The target is a TlpA family protein disulfide reductase from Thiofilum; the sequence used may be only one domain of it.

Target: MIFLKHALYTLLLSLSLLSVALPSHAMTTMAGKPVKMEQLVGKGRWTAIEIWASTCSICRQTIHHLIEIDQRLPTIDVFGISIDDQAGKAEAQRFIQQHKMRFPNFLSNAAEVDAYLVKHADETFLGTPTLLLFSPQGKLVAVQPGPVTATELKDFIKTL

Starting nanobody, numbered straight along the chain: QVQLVESGGGLVQAGGSLRLSCAASGLISSIKSTGWFRQAPGKEREFVAAIYRRGLTSYADSVKGRFTISRDNSKNTQYLQMNSLKPEDTAVYYCAASSRAFVLRPSDFAYWGQGTQVTVSS

In silico complex, binder last:
């Protein structure tokens, strides 16, 4: 009776500690290496980062705009962040291959992206696609839900 | 849902200055960008300047260095300081607002003021 009570308390305590450890859902490379947003930006160049998902039909129809930004605007660094999470990694990798996305892509989830935007932009994540624009100093200067064309981004940066 | 009211237009001699104001009211929490357009008689409405929610500013090439856009969030008001005015700056100036970033075309803006006349005489 007493030993069963102590075993139950130790099991509950260990489950609690495991729960606390799980919030480290950091963004990763496709190989699983942790990556922070700060490692991608602030290197003296404008940086465009698109949040996308393999299940997003608008992303499939419009990802060619991001590819065009990467190919035609050589002064801009381009990255993708998939919200497919670890469970959807294979689907994200197929999407990258099918669309020939030659710029680096990272794996995250909707909750991680929302937390980032709330903290750094005071905005909620409204869905995919969403373009983030970072200044050469690494400041997040714009969050744009919906697709963005290469012409729109080029013209916007030119007016700055 | 969003109302914009311009003020500060008028007649000024070439080389002079004017400051335009645009007060916003209503459901403004969704607005990501505000700016100014102008329209001279017989011409299309053209972009002048914009300020974005996170403080970035943009300008048409024709006004860079002469015009400055700014914002006072406590008053929900943006300002266009126009210096070194030229007869070519004569137009009706419109305040505009959008829920989108990266906007430069009139069609990208959902909300408009009624306009204020600026006349620059030689």
């Amino acid at each position: 009776m007493i030993f069963l009570k102590h075993a139950l308390y130790t099991l509950l305590l260990s489950l609690s500690l495991l729960s606390v450890a799980l919030p480290s859902h950091a963004m990763t490379t496709m190989a699983g290496k942790p990556v922070k947003m700060e490692q991608l930006v602030g290197k003296g160049r404008w940086t465009a980062i698109e949040i996308w998902a393999s299940t997003c039909s608008i992303c499939r129809q419009t990802i060619h705009h991001l590819i065009e930004i990467d190919q035609r605007l050589p002064t801009i660094d381009v990255f993708g962040i998939s919200i497919d999470d670890q469970a959807g990694k294979a689907e994200a990798q197929r999407f990258i291959q099918q669309h020939k996305m030659r710029f680096p892509n990272f794996l995250s989830n909707a909750a991680e992206v929302d937390a980032y935007l709330v903290k750094h932009a005071d905005e909620t994540f409204l869905g995919t696609p969403t373009l983030l624009l970072f200044s050469p100093q690494g400041k997040l200067v714009a969050v744009q839900p919906g697709p963005v064309t290469a012409t729109e981004l080029k013209d916007f940066i030119k007016t700055l | 849902q969003v109302q914009l009211v311009e003020s500060g237009g008028g007649l000024v001699q070439a080389g002079g200055s004017l400051r335009l104001s645009c007060a916003a009211s209503g459901l403004i929490s969704s607005i990501k960008s505000t700016g100014w357009f102008r329209q001279a008689p017989g011409k299309e409405r053209e972009f002048v300047a914009a300020i974005y929610r996170r403080g970035l500013t943009s300008y048409a090439d024709s006004v860079k260095g002469r015009f400055t856009i700014s914002r006072d969030n406590s008053k929900n008001t943006q300002y266009l300081q126009m210096n070194s005015l030229k007869p070519e700056d004569t137009a009706v100036y419109y305040c505009a607002a959008s829920s989108r970033a990266f906007v430069l075309r009139p069609s990208d803006f959902a909300y408009w003021g009624q306009g204020t006349q600026v006349t620059v005489s030689s």

Every structure and binding effect described here was computed, not measured, so plausible as they may look, treat them as predictions.

The first mutant carried R53K + F102L, with the starting nanobody as the template. The predicted effect was positive, so both changes went into the template. Position 53, in CDR2, touched the target only lightly near E123, before and after. F102, in CDR3, had sat among the target's L131, L133, A142, Q144, V148, L153 and F156; L102 kept only A142, Q144, V148 and F156. Fewer contacts don't explain a gain, though the smaller leucine may simply have been less crowded. The pair was never split.

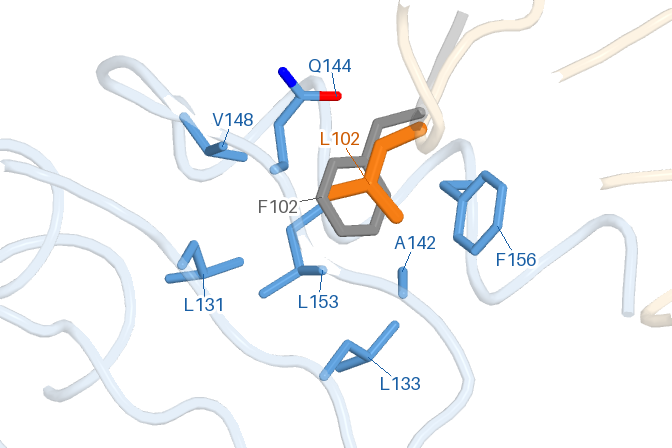
F102L, with the old side chain in gray, the new one in orange and target residues including L131, Q144, V148 and F156 in blue. These views use one predicted model apiece and draw its polar contacts as dashes; some don't hold up in repeat predictions, and the text doesn't count them.

The next mutant was Y59E + R100H. The predicted effect was strongly negative, and the template stayed put. In the template, Y59 at the end of CDR2 paired backbone to backbone with the target's T159, while R100 in CDR3 lay against Q144. The mutant's modelled pose was too uncertain to read new contacts from. A plausible inference is that a negative charge at 59 was unwelcome with the target's D155 and E152 in the same region, but nothing here separates it from R100H.

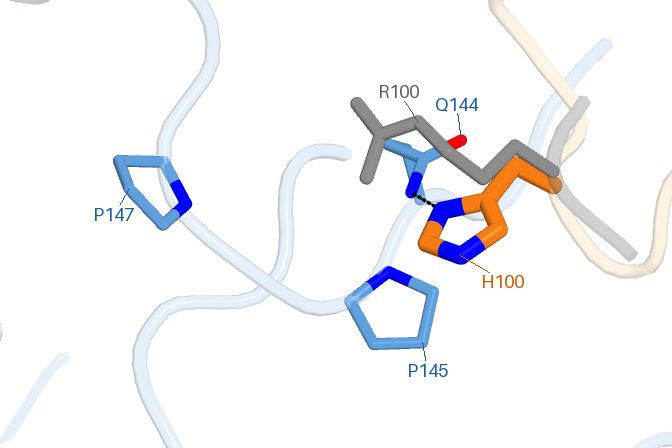
R100H in CDR3, shown with the target's Q144, P145 and P147.

Then came L56H + L104Y. Again the predicted effect was strongly negative, and neither change was kept. L56 (CDR2) had rested on the target's V141, F156 and L160, and L104 (CDR3) on D155, F156 and T159. No reliable placement came out for H56 or Y104. Tyrosine is much bulkier than leucine, so lack of room at 104 is one possible reason; the share owed to L56H is unknown.

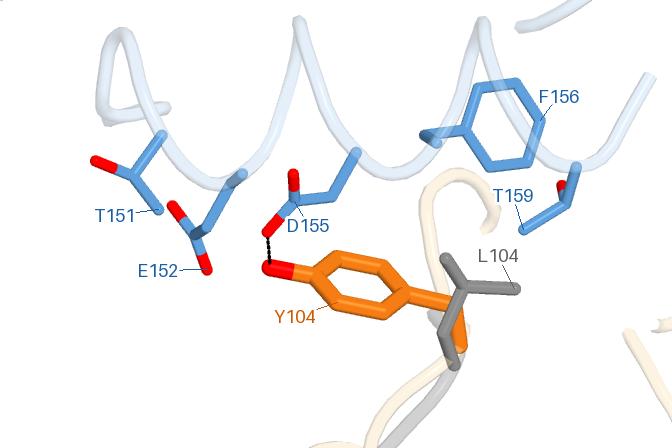
L104Y in CDR3, shown with target residues including D155, F156 and T159.

L56W + A101Y followed. The predicted effect was about neutral, so the template was unchanged. W56 left F156 and L160 and settled against the target's S135, K139 and V141. A101 in CDR3 had offered only a backbone H-bond to Q144; Y101 kept that and added an H-bond to E123 plus contact with A142 and V143. Elsewhere, K53 gained a salt bridge with E123, but K32 lost its H-bond to the backbone of V143, and R54 and L102 each lost a neighbor. Gains and losses may roughly have cancelled.

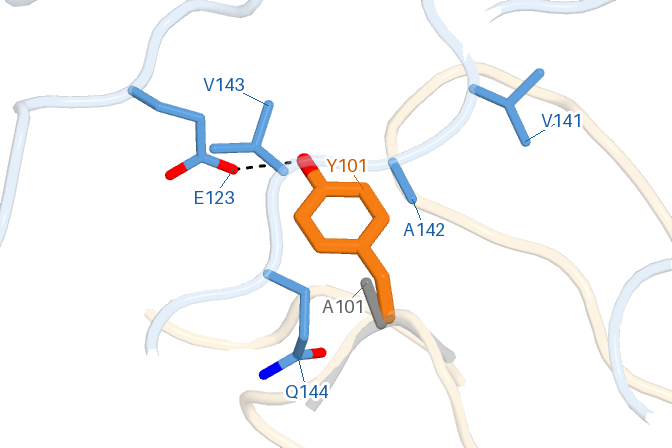
A101Y in CDR3, shown with the target's E123, V141, A142, V143 and Q144.

A single change came next: R54Y, in the middle of CDR2. The predicted effect was about neutral, and R54 stayed. The arginine's side chain had made H-bonds to the backbone of the target's H120, A121 and L140 while also touching A121 and V141. Y54 held on to A121 alone. In partial exchange, K53 formed a salt bridge with E123 and L102 a backbone H-bond to Q144, which may have made up for the loss.

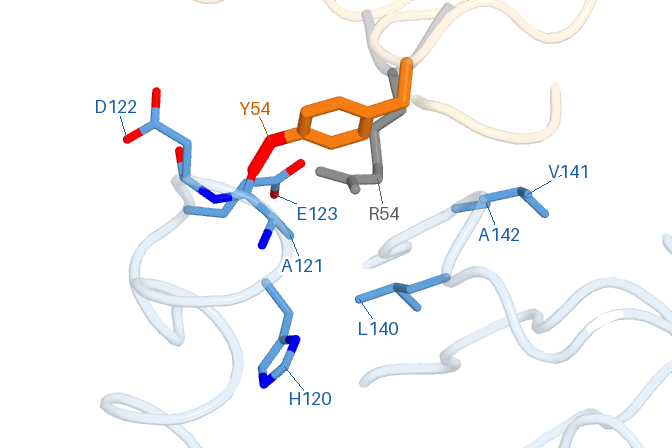
R54Y in CDR2, shown with target residues including H120, A121, L140 and V141.

The next mutant held S58A + L104S. Its predicted effect was positive, and both changes joined the template. A58, in CDR2, still touched T159 and now reached L160 too. S104 gave up F156 and T159 and kept only D155. Around them, R100 gained a salt bridge with the target's E152 and R105 shifted its own from E152 to D155, although Y59 lost its backbone pairing with T159. A small polar residue plausibly suits a spot beside a charged aspartate better than leucine does, but the two changes were not tested apart.

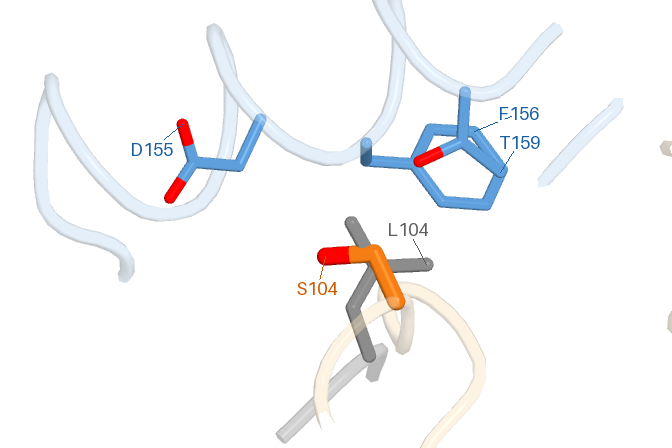
L104S in CDR3, shown with the target's D155, F156 and T159.

R105T was tried alone, in CDR3. The predicted effect was strongly negative, so R105 stayed. In the template this arginine formed a salt bridge with the target's D155; T105 had no lasting contact with the target at all. With only one change in play, the drop belongs to it, and the likely reason is the lost positive charge opposite an acidic residue.

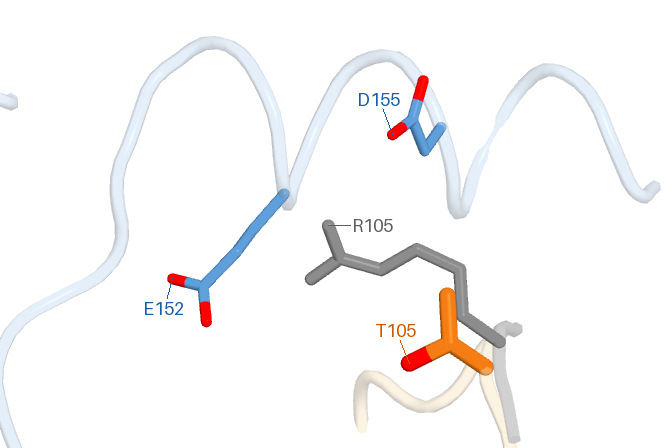
R105T in CDR3, shown with the target's E152 and D155.

Two CDR2 positions changed in the following mutant, Y52H + L56D. The predicted effect was positive, and both became part of the template. H52 stayed against the target's F156, just as Y52 had. L56 had touched V141 and L160; D56 kept V141 and formed a salt bridge with K139. That pairing of opposite charges is the most obvious candidate for the gain, though Y52H may have contributed.

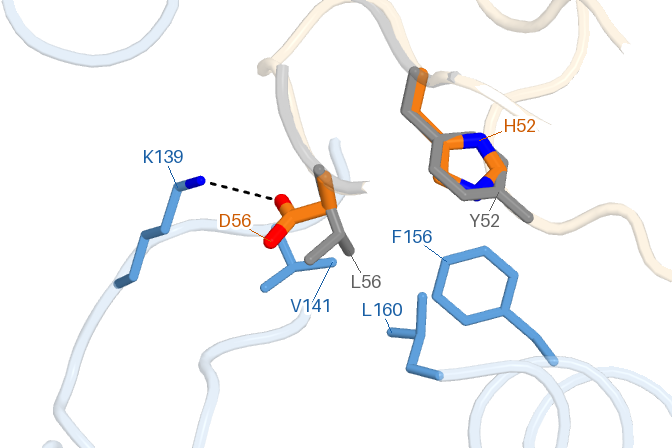
Y52H + L56D in CDR2, shown with the target's K139, V141, F156 and L160.

Position 54 came up again, this time as R54L on its own. The predicted effect was positive, and L54 was carried forward. The arginine's side-chain H-bonds to the backbone of H120, A121 and L140 disappeared. L54 instead lay against the target's A121, L140 and V141, and its own backbone kept an H-bond to K139. K53 also gained an H-bond to the backbone of D122. A nonpolar side chain plausibly suits these mostly nonpolar neighbors.

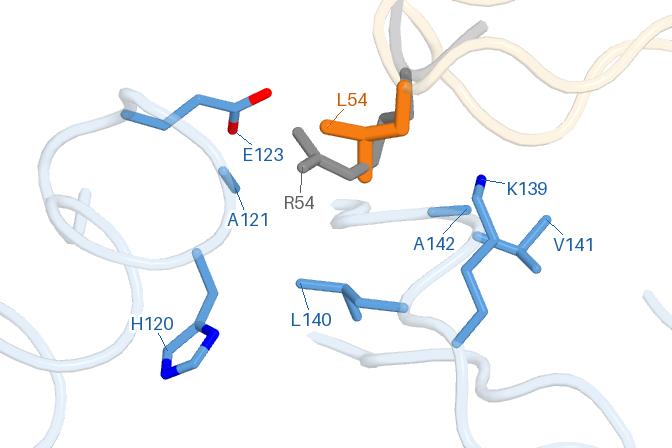
R54L in CDR2, shown with target residues including A121, K139, L140 and V141.

Next was H52Y + V103P, which put the original tyrosine back and added a proline in CDR3. The predicted effect was negative, and the template kept H52 and V103. Y52 touched L160 as well as F156, and P103 leaned more firmly on F156 than V103 had. But Y59 lost its backbone pairing with T159, L102 its backbone H-bond to Q144, and F47 its contact with T159. Those losses fit the result, without showing which change caused them.

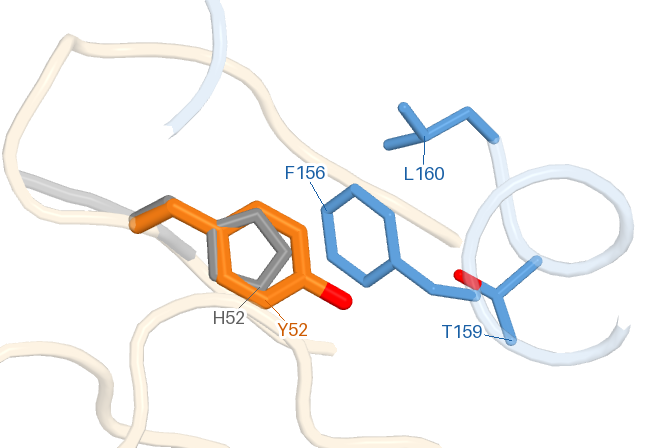
H52Y in CDR2, shown with the target's F156, T159 and L160.

The proline returned in R100G + V103P. This time the predicted effect was strongly negative, and the template stood. R100 had been touching the target's Q144 and holding a salt bridge with E152. The mutant's pose was not dependable enough to list contacts, but glycine has no side chain with which to replace that charge. V103P may have added to the damage.

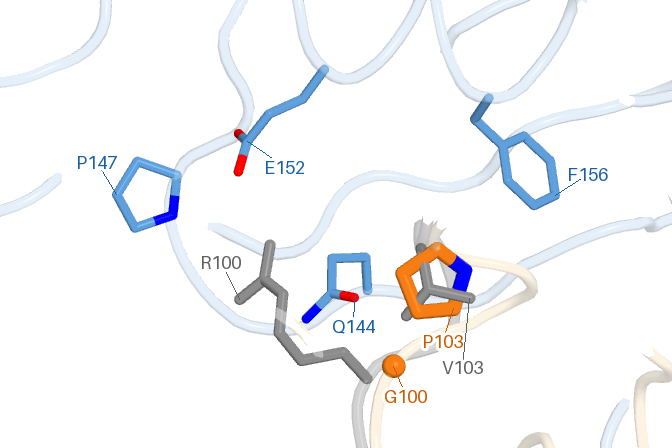
R100G + V103P laid onto the earlier design's pose, with the target's Q144, P147, E152 and F156.

L54F + L102Y enlarged two leucines at once. The predicted effect was strongly negative, and both leucines remained. L54 had been in contact with A121, L140 and V141, and L102 with A142, Q144, V148 and F156, plus a backbone H-bond to Q144. Neither aromatic replacement could be placed with confidence. Too much bulk is a reasonable guess, but the mutant can't say at which position.

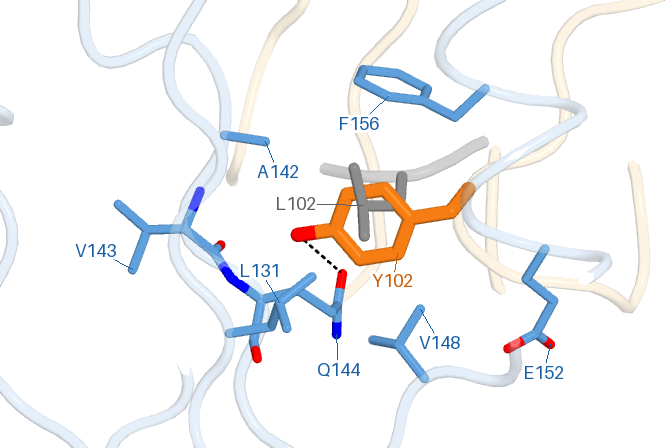
L102Y in CDR3, shown with target residues including A142, Q144, V148 and F156.

T57V + R100T was another pair across CDR2 and CDR3. The predicted effect was negative, and the template was kept. Position 57 sat at the edge of the contact before and after, near L160. T100 lost the salt bridge with the target's E152 and most of the contact with Q144, while F47 came away from T159. The missing positive charge at 100 is the likelier reason, though T57V was not tested alone.

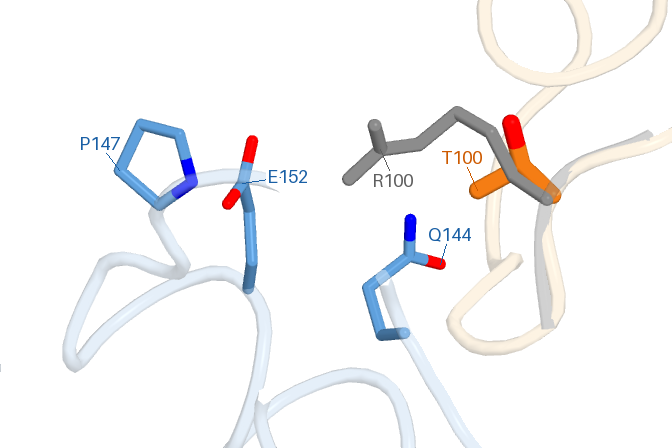
R100T in CDR3, shown with the target's Q144, P147 and E152.

L54R + L102I restored the arginine at 54 and swapped one aliphatic residue for another at 102. The predicted effect was about neutral, so nothing was carried forward. R54 recovered its side-chain H-bonds to the backbone of H120, A121 and L140, but K53 lost its salt bridge with E123 and its H-bond to D122. I102 matched every contact of L102, as its similar size and polarity would suggest. Since R54L had looked helpful alone, L102I may have offset its reversal, but that is untested.

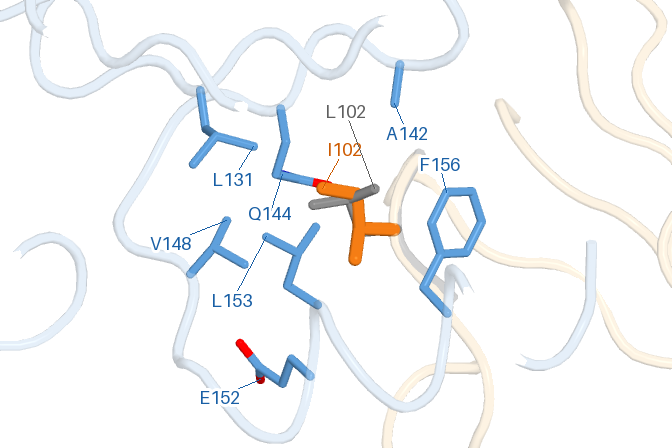
L102I in CDR3, shown with target residues including A142, Q144, V148 and F156.

D56F + A58S changed two nearby CDR2 positions. The predicted effect was strongly negative, and D56 and A58 stayed. F56 still touched the target's K139 and V141 but could not form the salt bridge with K139. S58 contacted T159 and L160, H52 moved off F156, and L54 lost its backbone H-bond to K139. The lost charge pair is a sensible suspect.

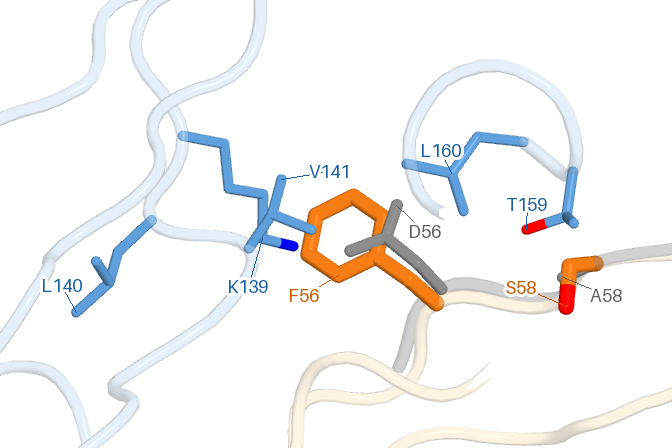
D56F + A58S in CDR2, shown with the target's K139, L140, V141, T159 and L160.

A58S appeared again in A58S + R105K. The predicted effect was about neutral, and the template was left alone. S58 kept its contact with T159 and added an H-bond to it. By now R105 only grazed E152, and K105 had no stable contact. Lysine keeps the positive charge that threonine lacked, which may be why this swap was tolerated.

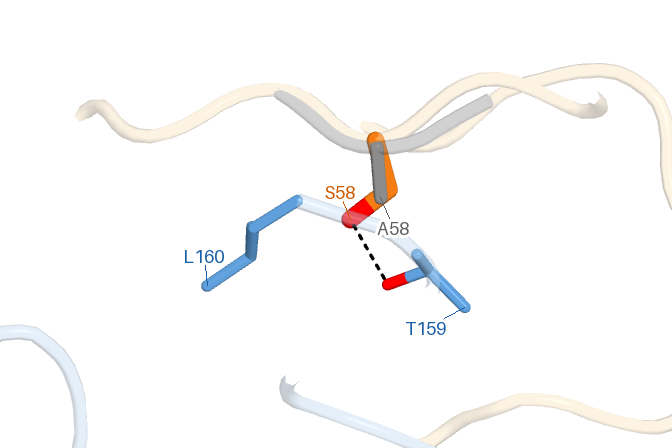
A58S in CDR2, shown with the target's T159 and L160.

D56S + A58R revisited the same two CDR2 positions. The predicted effect was strongly negative, and neither change was adopted. S56 kept V141, with an H-bond to its backbone, but lost the salt bridge with K139. R58 reached F156, T159 and L160, yet H52 lost F156, F47 lost T159, and K53 lost its H-bond to D122. Extra contacts at 58 did not compensate; the lost charge at 56 and the bulk at 58 are both possible causes.

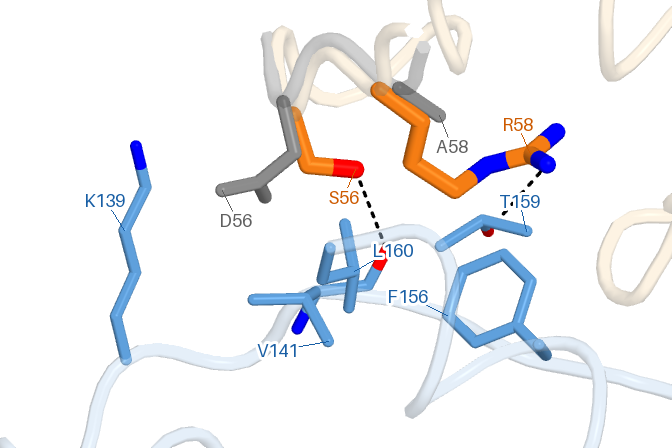
D56S + A58R in CDR2, shown with the target's K139, V141, F156, T159 and L160.

The best design overall was therefore the template reached with R54L. It carries R53K, Y52H, R54L, L56D, S58A, F102L and L104S, and its predicted effect relative to the starting nanobody was strongly positive.

Final nanobody: QVQLVESGGGLVQAGGSLRLSCAASGLISSIKSTGWFRQAPGKEREFVAAIHKLGDTAYADSVKGRFTISRDNSKNTQYLQMNSLKPEDTAVYYCAASSRALVSRPSDFAYWGQGTQVTVSS

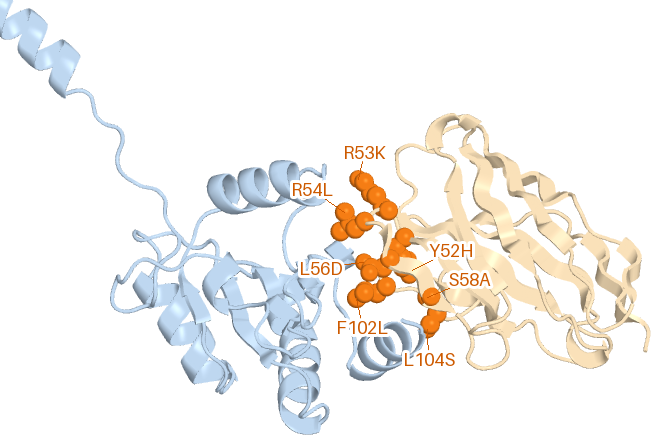
The whole final complex, with the target in pale blue, the nanobody in pale orange and the side chains that differ from the start as orange spheres.

So what does this target seem to want? Mostly, the predictions favor charges matched to its own and modest side chains in between. On the acidic side, near E152 and D155, they favor positive charge in CDR3. Losing R105 was costly by itself, while lysine there looked tolerable. R100 is best kept: histidine, glycine and threonine all came with negative predictions, though always alongside another change. K32 and K53 make similar salt bridges with E123. Adding negative charge near E152 and D155 looks risky, as the Y59E pair hints, and the final design still has D108 close to E152.

Near K139 the preference flips, and D56 supplies the negative charge. Phenylalanine and serine there both came with strongly negative predictions, again in pairs. The nonpolar stretch favors leucine at 54, against A121, L140 and V141, and leucine or perhaps isoleucine at 102, against A142, V148 and F156. Support for L54 over arginine is moderate, because the paired reversal came out neutral. Larger aromatics at these two positions look unpromising, but were not separated.

Small residues seem to suit 58, beside T159, where alanine and serine both look acceptable, and 104, where serine sits next to D155. H52 covers F156, but whether it beats tyrosine is unresolved. Proline at 103 is best avoided, since both mutants carrying it did poorly. And contact count is a weak guide here: F102L and L104S each touched less of the target, yet belonged to mutants with positive predictions.